# Tuning an antibody Fv against a Branchiibius polyketide cyclase

The starting design is an antibody Fv that grips a polyketide cyclase from Branchiibius with both variable domains, VH and VL.

Target sequence: MVTTERTFRVNVPVERARAYLRDFANAIDWDPGTVSCVQQDDGPIAQGTKWDNVSEVFGRKTDLTYELTRDDPQRIIFKGTNKTATSIDDITLTEIGDGALDLRYRSEVTFNGIAKVASPFLKVAFTKIAAEMERDMPGIIEQKA

Starting design: VH: QVQLVQSGAEVKKPGSSVKVSCKASGGNFNNLAISWVRQAPGQGLEWMGWILLSNGLTNYAQKFQGRVIITADESSNTAYMELNSLKSEDTAVYYCAKSYVFIKPYSPTPIQSPLRIWGQGTMVTVSS VL: DIVLTQTPLSLPVSLGDQASISCRSSQSLLYTDDSDLLHWYLQKPGQSPKLLIYKASKRFSGVPDRFSGSGSGTDFTLKISRVEAEDLGVYFCSQNLVGYPITFGAGTKLELK

Predicted complex (target, then binder):
């Protein structure tokens, strides 16, 4: 299991940030690893909504199915799965006041079978991705939410 | 729930122009694209082009380049298809269809989802 | 442009039959994410097309499991395990391979004998 966690300030109200972040199709904007992300149905977003996600790591593209497993006012959890991996993206939004929030992004990736051998090397790559997200997500959310 | 609603049927003379509207409701508008596809009576489907609603970027099929103009009004989530210099061969049902288009800074070629939801179609008849 | 050839063009059936429709592409539709960018649509009489199957084998939301897609590269098949009256109409395959204009097969009319 590879874990990363970053907490950073975003200068938008919690309600706006949540509305933007709970739609996982928007990961194309803020996740460097996302190539495409399409909601499987065309209904309103709710707990249990799923996305077809294509991600790229080390130049290799792979499909994952992501599901919105928690859809609370201050906590959003996405679970991504395919044959080789499970990804948990756990987002906490804490209101600071004055139209600002603290965003905690926790990522947990578990690999199955022979992919498990690459876990120590993937820690370095995911740590870099988490740093990029911490740097870039505030501006993206402030612009697009 | 998600719907594309098109403007009504039109009868046009050769040499004139037609402009068909397609209003999208519901769903995620980030990366939303509207494609236009036509179907002549008793014929197959012919893709004409798409527009990305967020920034107005277009992609046209070569056959229609120079005759079709696809535009959008992001504030109303409405796409428009204008076909100029109409001929009798342009008699068809014109469909709009929803897809998603993804463009990354490092990838020059847009990635498009399939055409997921289609409008009801707009019959355009070109006759003298 | 990528040419899609469907066979048969007309497929007469009785209700309850299994139906099989073929689509052959002039070039491989396999993309770098290991998915085949081949899709199936049904157009019922007097209606607009509706997406059934995408990326060769994935059922779109709300599509019954009697529909299945298979194949890879250049050869693709749509199967209906037990044809129902609501399945009658014209089936189109379509491709949206990255870097190419969207094209459609000529269609296969599924109709009662």
């Amino acid at each position: 299991m590879v874990t990363t966690e970053r907490t950073f300030r975003v200068n938008v109200p919690v309600e706006r940030a949540r509305a933007y972040l709970r739609d996982f199709a928007n990961a194309i904007d803020w996740d460097p690893g996302t190539v495409s992300c399409v909601q499987q149905d065309d209904g309103p977003i709710a707990q249990g909504t799923k996305w077809d996600n294509v991600s790229e790591v080390f130049g290799r593209k792979t499909d994952l199915t992501y599901e919105l497993t928690r859809d609370d006012p201050q906590r959003i959890i996405f679970k991504g799965t395919n044959k080789t991996a499970t990804s948990i993206d756990d987002i906490t939004l804490t209101e600071i006041g004055d139209g600002a929030l603290d965003l905690r992004y926790r990522s947990e990736v578990t690999f199955n079978g022979i992919a498990k051998v690459a876990s120590p090397f993937l820690k370095v790559a995911f740590t870099k991705i988490a740093a990029e997200m911490e740097r870039d997500m505030p501006g993206i959310i402030e612009q697009k939410a | 729930q998600v719907q594309l609603v098109q403007s009504g049927a039109e009868v046009k003379k050769p040499g004139s122009s037609v402009k068909v509207s397609c209003k999208a409701s519901g769903g995620n508008f980030n990366n939303l694209a509207i494609s236009w596809v036509r179907q002549a009576p008793g014929q197959g489907l012919e893709w004409m082009g798409w527009i990305l609603l967020s920034n107005g970027l277009t992609n046209y099929a070569q056959k229609f380049q120079g005759r079709v103009i696809i535009t959008a009004d992001e504030s109303s989530n409405t796409a428009y298809m204008e076909l100029n210099s109409l001929k009798s061969e342009d008699t068809a049902v014109y469909y709009c269809a929803k897809s998603y288009v993804f463009i990354k800074p490092y990838s020059p070629t847009p990635i498009q989802s399939p055409l997921r939801i289609w409008g009801q179609g707009t019959m355009v008849t070109v006759s003298s | 442009d990528i040419v899609l050839t469907q066979t048969p063009l007309s497929l007469p059936v009785s209700l309850g039959d299994q139906a099989s429709i073929s689509c052959r592409s002039s070039q491989s539709l396999l993309y770098t994410d290991d998915s085949d960018l081949l899709h199936w649509y049904l157009q019922k009489p007097g209606q607009s097309p509706k997406l059934l199957i995408y990326k060769a084998s994935k059922r779109f939301s709300g599509v019954p499991d009697r529909f299945s897609g298979s194949g890879s590269g250049t050869d693709f098949t749509l199967k209906i395990s037990r044809v129902e009256a609501e399945d009658l109409g014209v089936y189109f395959c379509s491709q949206n391979l990255v870097g190419y204009p969207i094209t459609f097969g000529a269609g296969t009319k599924l109709e009662l004998k």

Numbering runs sequentially along each chain. Binder residues carry VH or VL, and all others are the target's.

CDR-H1 hydrogen-bonds to Asp23, Asn26 and Asp29, in and beside a helix. CDR-H3 lays aromatic rings against Ile28 and the strand bearing Val38, and pairs positive charges with Asp42 in a loop. VL meets the strand residues Asp52, Lys61 and Asp63.

All structures and changes in binding here are computed, not measured. Each design is compared with the reference, the best design up to that point.

## VH Asn28→Gln + VH Asn30→His + VL Tyr31→Leu + VL Tyr54→Gln

Do these swaps reduce affinity for the target?

Prediction: Yes, affinity seems to fall sharply. No reliable pose emerges. In the reference, VH Asn28 hydrogen-bonds to Asp23 and Asn26, VH Asn30 to Asn26 and Asp29, and VL Tyr54 to Asp52, while VL Tyr31 grazes Lys61. Such bonds depend on reach and angle, but no single swap can be blamed.

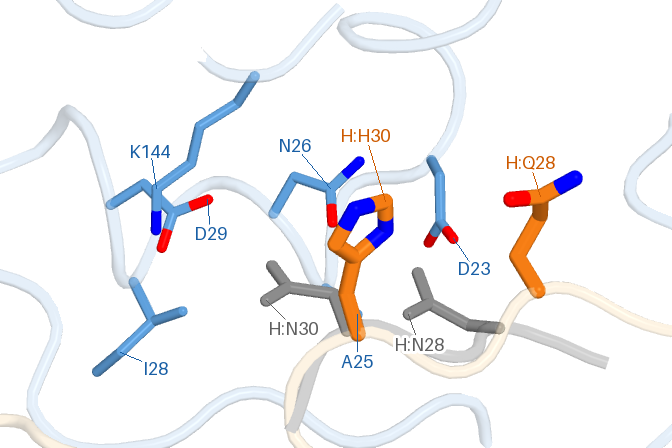
VH Asn28→Gln + VH Asn30→His near Asp23, Asn26 and Asp29, with old side chains gray, new ones orange and target residues blue. These views use one predicted model apiece and draw its polar contacts as dashes; some don't hold up in repeat predictions, and the text doesn't count them.

## VH Phe102→Tyr

Is this swap a help, a hindrance or neither?

Prediction: A major hindrance. VH Phe102, in CDR-H3, rests against Ile28, Ser36 and Val38, whereas the tyrosine version cannot be placed with confidence. This largely nonpolar patch may offer neither room nor a partner for the added hydroxyl.

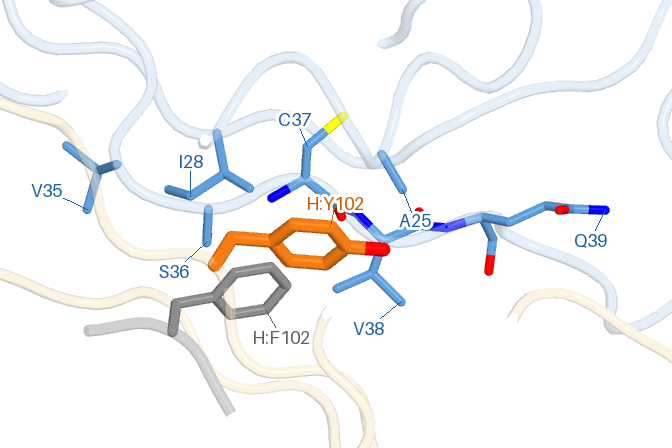
VH Phe102→Tyr beside Ile28, Ser36 and Val38.

## VH Lys98→Asn + VH Phe102→Ile + VH Lys104→Trp + VL Phe60→Tyr

With these swaps, would the complex be more or less stable?

Prediction: Much less stable. The pose becomes uncertain. The swaps remove the charge pairing VH Lys98 with Asp42, the ring of VH Phe102, and the VH Lys104 amine that bonds to the backbone of Ile28 and Thr34. VL Phe60 only skims Gln40 and Asp42. Any of the changes could contribute.

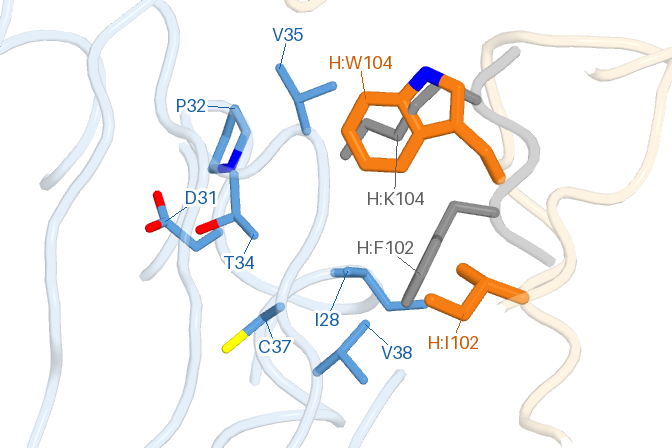
VH Lys104→Trp + VH Phe102→Ile near Ile28, Thr34 and Val38.

## VH Lys98→Ala

Does this swap strengthen, weaken or preserve binding?

Prediction: It weakens binding greatly, by this estimate. VH Lys98, at the base of CDR-H3, forms a salt bridge with Asp42. Alanine has neither the charge nor the reach, and no dependable pose remains, suggesting that the bridge is an anchor.

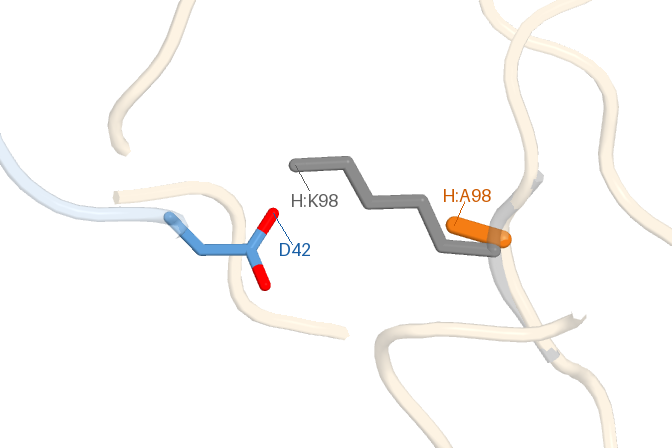
VH Lys98→Ala opposite Asp42.

## VH Asn31→Leu

Does this swap lower affinity?

Prediction: Yes, affinity seems to drop steeply. VH Asn31, in CDR-H1, only brushes Ile28. Leucine might seem a natural partner for isoleucine, yet the binder finds no convincing placement. So faint a contact does not explain the loss.

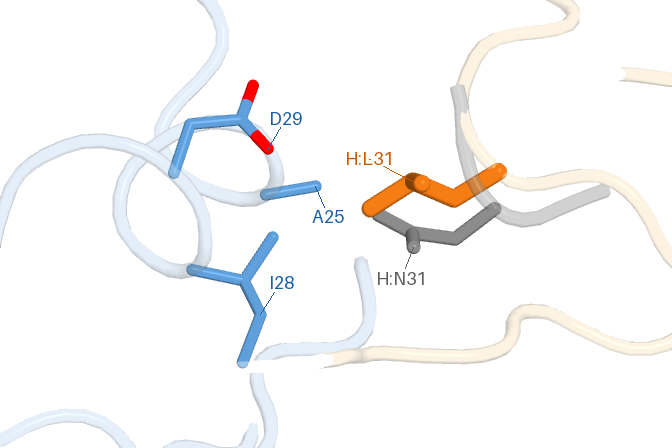
VH Asn31→Leu beside Ala25, Ile28 and Asp29.

## VH Asn30→Lys

What is the verdict here: help, hindrance or neither?

Prediction: A help. VH Asn30 hydrogen-bonds to Asn26 and Asp29 on the helix. Lysine instead lies against Asn26 and forms a salt bridge with Asp29, which plausibly outweighs its closeness to the positive Lys144. Elsewhere, VL Asp33 gains contact with Thr62, and VL Thr32 loses its hydrogen bond to Lys61. This design becomes the reference.

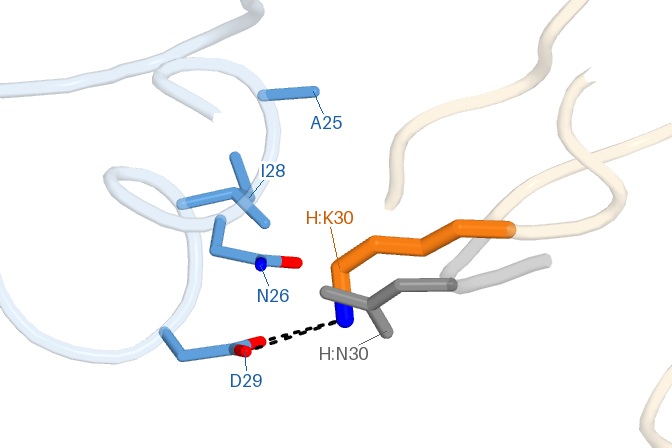
VH Asn30→Lys beside Asn26 and Asp29.

## VH Tyr100→Trp

Would this swap make the complex more or less stable?

Prediction: Far less stable. VH Tyr100, in CDR-H3, sits against Val38, but tryptophan yields no trustworthy pose. Its double ring may be too bulky, or the tyrosine hydroxyl may be missed.

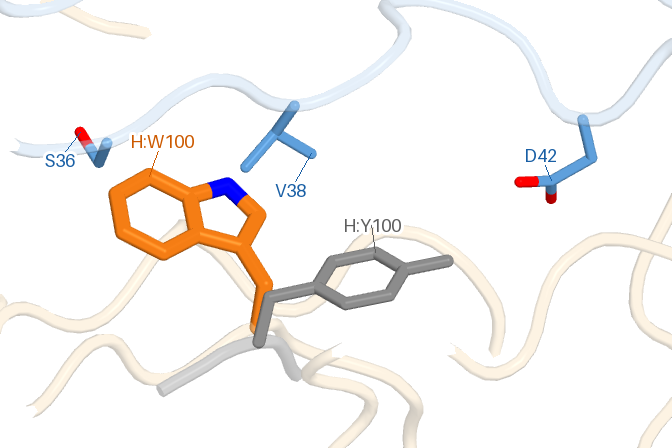
VH Tyr100→Trp near Ser36, Val38 and Asp42.

## VH Ile111→Asn

At a best estimate, is binding strengthened, weakened or preserved?

Prediction: Weakened. Isoleucine and asparagine both just graze Val35 from CDR-H3, so the contacts leave the result unexplained. Asparagine may alter the shape this loop prefers.

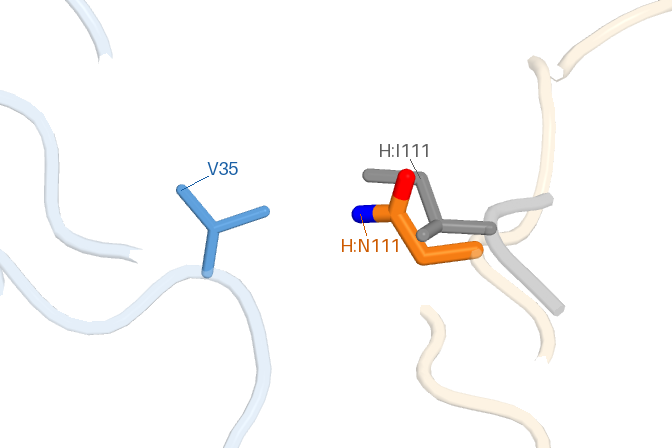
VH Ile111→Asn beside Val35.

## VH Asn31→Glu + VH Tyr100→Leu + VH Phe102→Trp + VL Ser35→Glu

Does this combination reduce affinity?

Prediction: Yes, affinity seems far lower. The pose is unresolved. Both rings over Val38 are replaced, including VH Phe102, which in the reference also touches Cys37. Glutamates take over the light contacts of VH Asn31 with Ile28 and VL Ser35 with Asp63. Poor fit or repulsion between acids could be responsible.

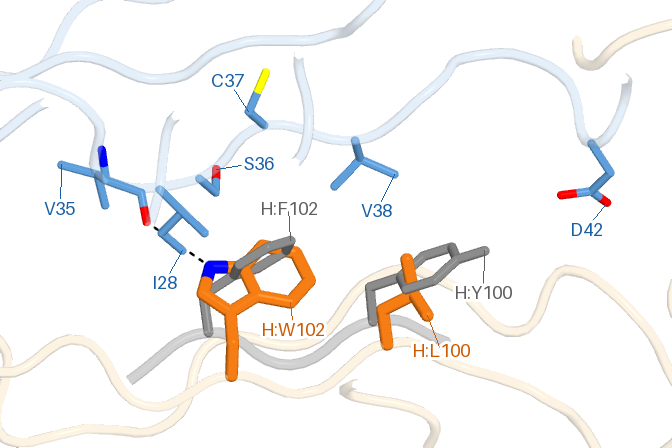
VH Phe102→Trp + VH Tyr100→Leu near Ile28, Cys37 and Val38.

## VH Tyr100→Lys + VH Phe102→Tyr + VH Ile117→Trp + VL Thr32→Gly

Do these swaps help, hinder or do neither?

Prediction: They hinder severely. No firm pose is found. VH Tyr100 gives up its ring beside Val38, and VH Phe102→Tyr, already costly alone, returns. VH Ile117 and VL Thr32 have only glancing contacts with Asp42 and Lys61, respectively, so the aromatic pair is the likelier cause.

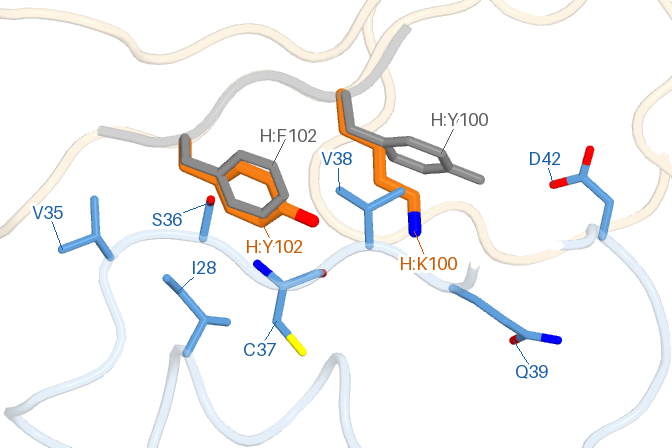
VH Phe102→Tyr + VH Tyr100→Lys near Ile28, Val38 and Asp42.

## VL Asp33→Glu

With this swap, is the complex more or less stable?

Prediction: More stable. VL Asp33, in CDR-L1, lies against Val54, Lys61 and Thr62. Glutamate trades these contacts for a salt bridge with Arg60, probably because its extra methylene carries the charge farther. VL Tyr31 settles against Val54 and Lys61, and VH Lys104 against Ile28, although VL Lys58 loses its bridge to Asp63. This design is the new reference.

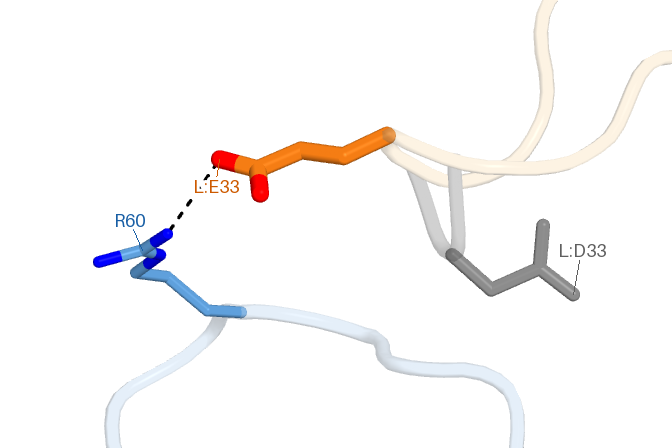
VL Asp33→Glu opposite Arg60.

## VH Phe102→Gly + VL Tyr31→Lys + VL Tyr54→Phe + VL Ser61→Asn

Does this set strengthen, weaken or preserve binding?

Prediction: It weakens binding drastically, by this estimate. The placement is unreliable. Glycine leaves nothing to cover the patch under VH Phe102, and lysine at VL 31 could repel Lys61. VL Tyr54 loses the hydroxyl suited to bonding Asp52, and VL Ser61, against Asp41, grows larger. Their shares cannot be separated.

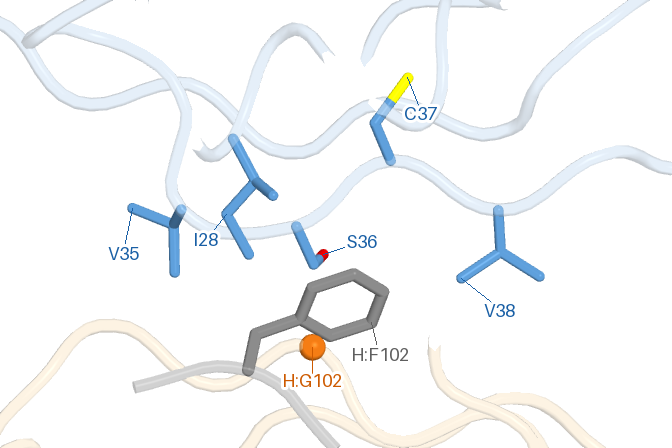
VH Phe102→Gly beside Ile28, Ser36, Cys37 and Val38.

## VH Lys98→Tyr + VH Phe102→Asn + VH Lys104→Phe + VL Asp34→His

Do these swaps cost affinity?

Prediction: Yes, affinity seems to decrease greatly. VH Tyr98 offers Asp42 a hydrogen bond in place of a salt bridge. VH Asn102 touches Ile28 and bonds to the Cys37 backbone, but leaves Ser36 and Val38. VH Phe104 only skims Ile28, losing lysine's backbone bonds to Ile28, Asp31 and Thr34. The links from VH Asn28 to Asp23 and VH Lys30 to Asp29 also go.

VL His34 bonds to Thr62 and touches Asp63 and Asn82, where aspartate only grazed Asp63, and VH Gln112 bonds to Ser36. These gains apparently cannot replace the lost anchors.

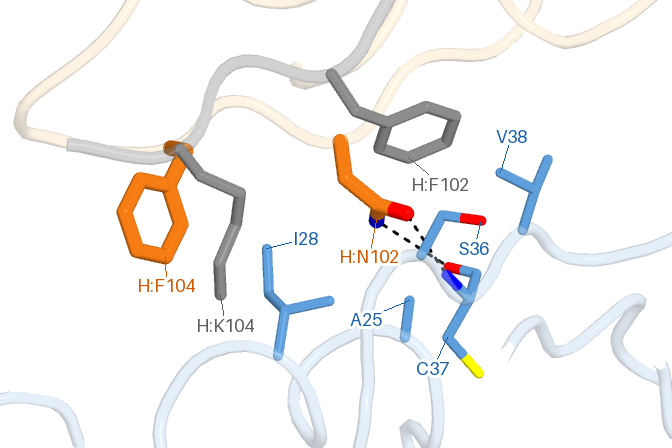
VH Phe102→Asn + VH Lys104→Phe near Ile28, Cys37 and Val38.

## VH Lys98→Arg + VH Tyr100→Asn + VL Thr32→Arg + VL Ser61→Asn

Is this group a help, a hindrance or neither?

Prediction: A serious hindrance. No credible pose appears. Arginine keeps the charge of VH Lys98 but changes its shape, and VH Tyr100 loses its ring. VL Thr32, which in the reference touches Lys61 and hydrogen-bonds to Asp63, becomes long and positive, while the VL Ser61 contact with Asp41 is also at risk. No swap is isolated as the cause.

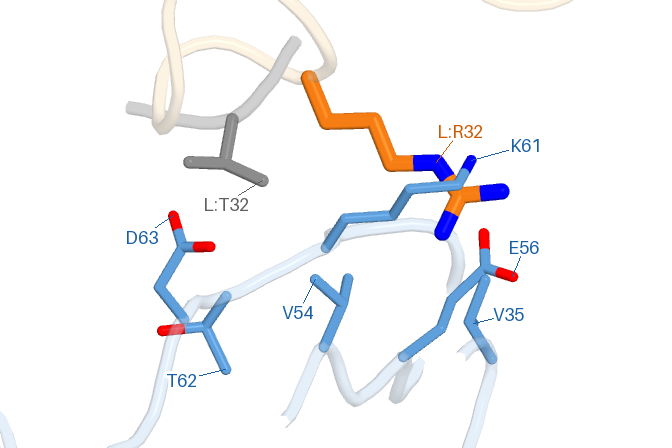
VL Thr32→Arg near Val54, Lys61 and Asp63.

## VH Ser99→Met + VH Pro110→Thr + VH Ile111→Ser + VH Ile117→Asn

Would these swaps leave the complex more or less stable?

Prediction: More stable. VH 99 and VH 110 make no lasting target contact before or after. VH Ile111, resting on Val35 in the reference, becomes a serine that brushes Val35 and Ser36. VH 117 still grazes Asp42, and VH Val2 gains contact with it. These shifts hardly explain the gain, which may come from the shape of CDR-H3. All four swaps enter the reference, with none credited alone.

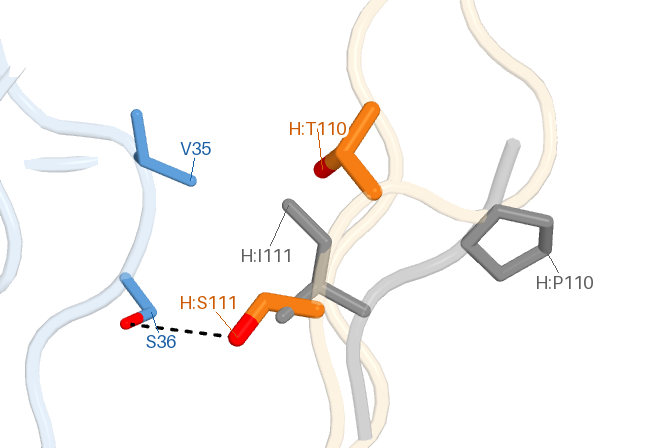
VH Ile111→Ser + VH Pro110→Thr near Val35 and Ser36.

## VH Arg116→Gln

Is binding strengthened, weakened or preserved by this swap?

Prediction: Weakened, by this estimate. VH Arg116, in CDR-H3, bonds to the backbone of Gln39 and Gln40 and forms a salt bridge with Asp42. The shorter, neutral glutamine merely brushes Val38. New backbone hydrogen bonds (VH Val2 with Asp42, VH Ser111 with Val35) and a VL Thr32 contact with Val54 seem insufficient compensation.

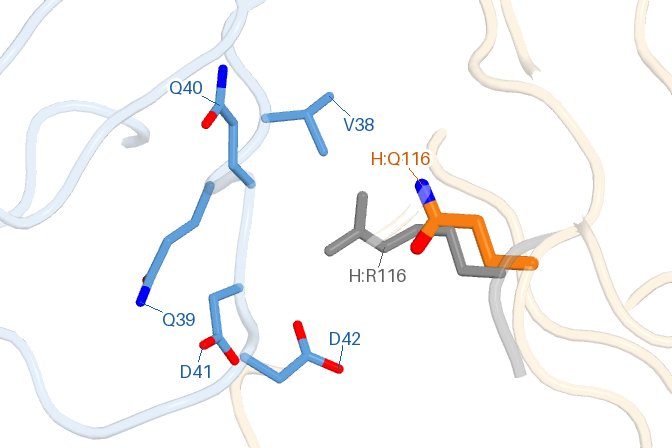
VH Arg116→Gln near Gln39, Gln40 and Asp42.

## The final design

The best design carries VH Asn30→Lys + VH Ser99→Met + VH Pro110→Thr + VH Ile111→Ser + VH Ile117→Asn + VL Asp33→Glu. It is predicted to bind far better than the start, with a confidently modelled interface.

Final sequence: VH: QVQLVQSGAEVKKPGSSVKVSCKASGGNFKNLAISWVRQAPGQGLEWMGWILLSNGLTNYAQKFQGRVIITADESSNTAYMELNSLKSEDTAVYYCAKMYVFIKPYSPTTSQSPLRNWGQGTMVTVSS VL: DIVLTQTPLSLPVSLGDQASISCRSSQSLLYTEDSDLLHWYLQKPGQSPKLLIYKASKRFSGVPDRFSGSGSGTDFTLKISRVEAEDLGVYFCSQNLVGYPITFGAGTKLELK

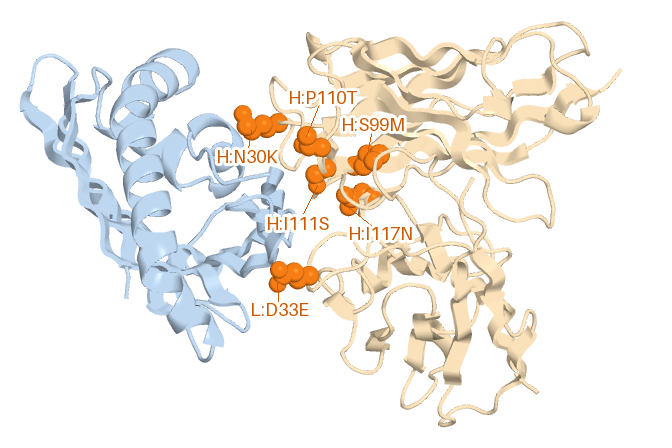
The final complex, with the target pale blue, the binder pale orange and side chains that differ from the start as orange spheres.

## What this target wants

The predictions favor positive side chains facing the target's acids: VH Lys98 and VH Arg116 at Asp42, and VH Lys30 at Asp29. Opposite Arg60, they prefer glutamate to aspartate at VL 33. On the patch around Ile28 and Val38, they favor VH Tyr100 and VH Phe102, where even close aromatic relatives fare much worse.

The favored design also keeps VH Asn28 at Asp23, VH Lys104 at the Thr34 backbone, VL Tyr31 against Val54 and Lys61, and VL Thr32 at Asp63. VL Tyr54 hydrogen-bonds to Asp52. Their individual worth is less certain, since they were changed only in groups. Salt bridges from VL Lys55 to Asp63 and VL Lys58 to Asp52 complete that edge.

The predictions argue against neutralizing the partners of Asp42, altering the two CDR-H3 rings, or placing leucine at VH 31 or asparagine at VH 111. Those last positions show that a residue can matter even when it scarcely meets the target.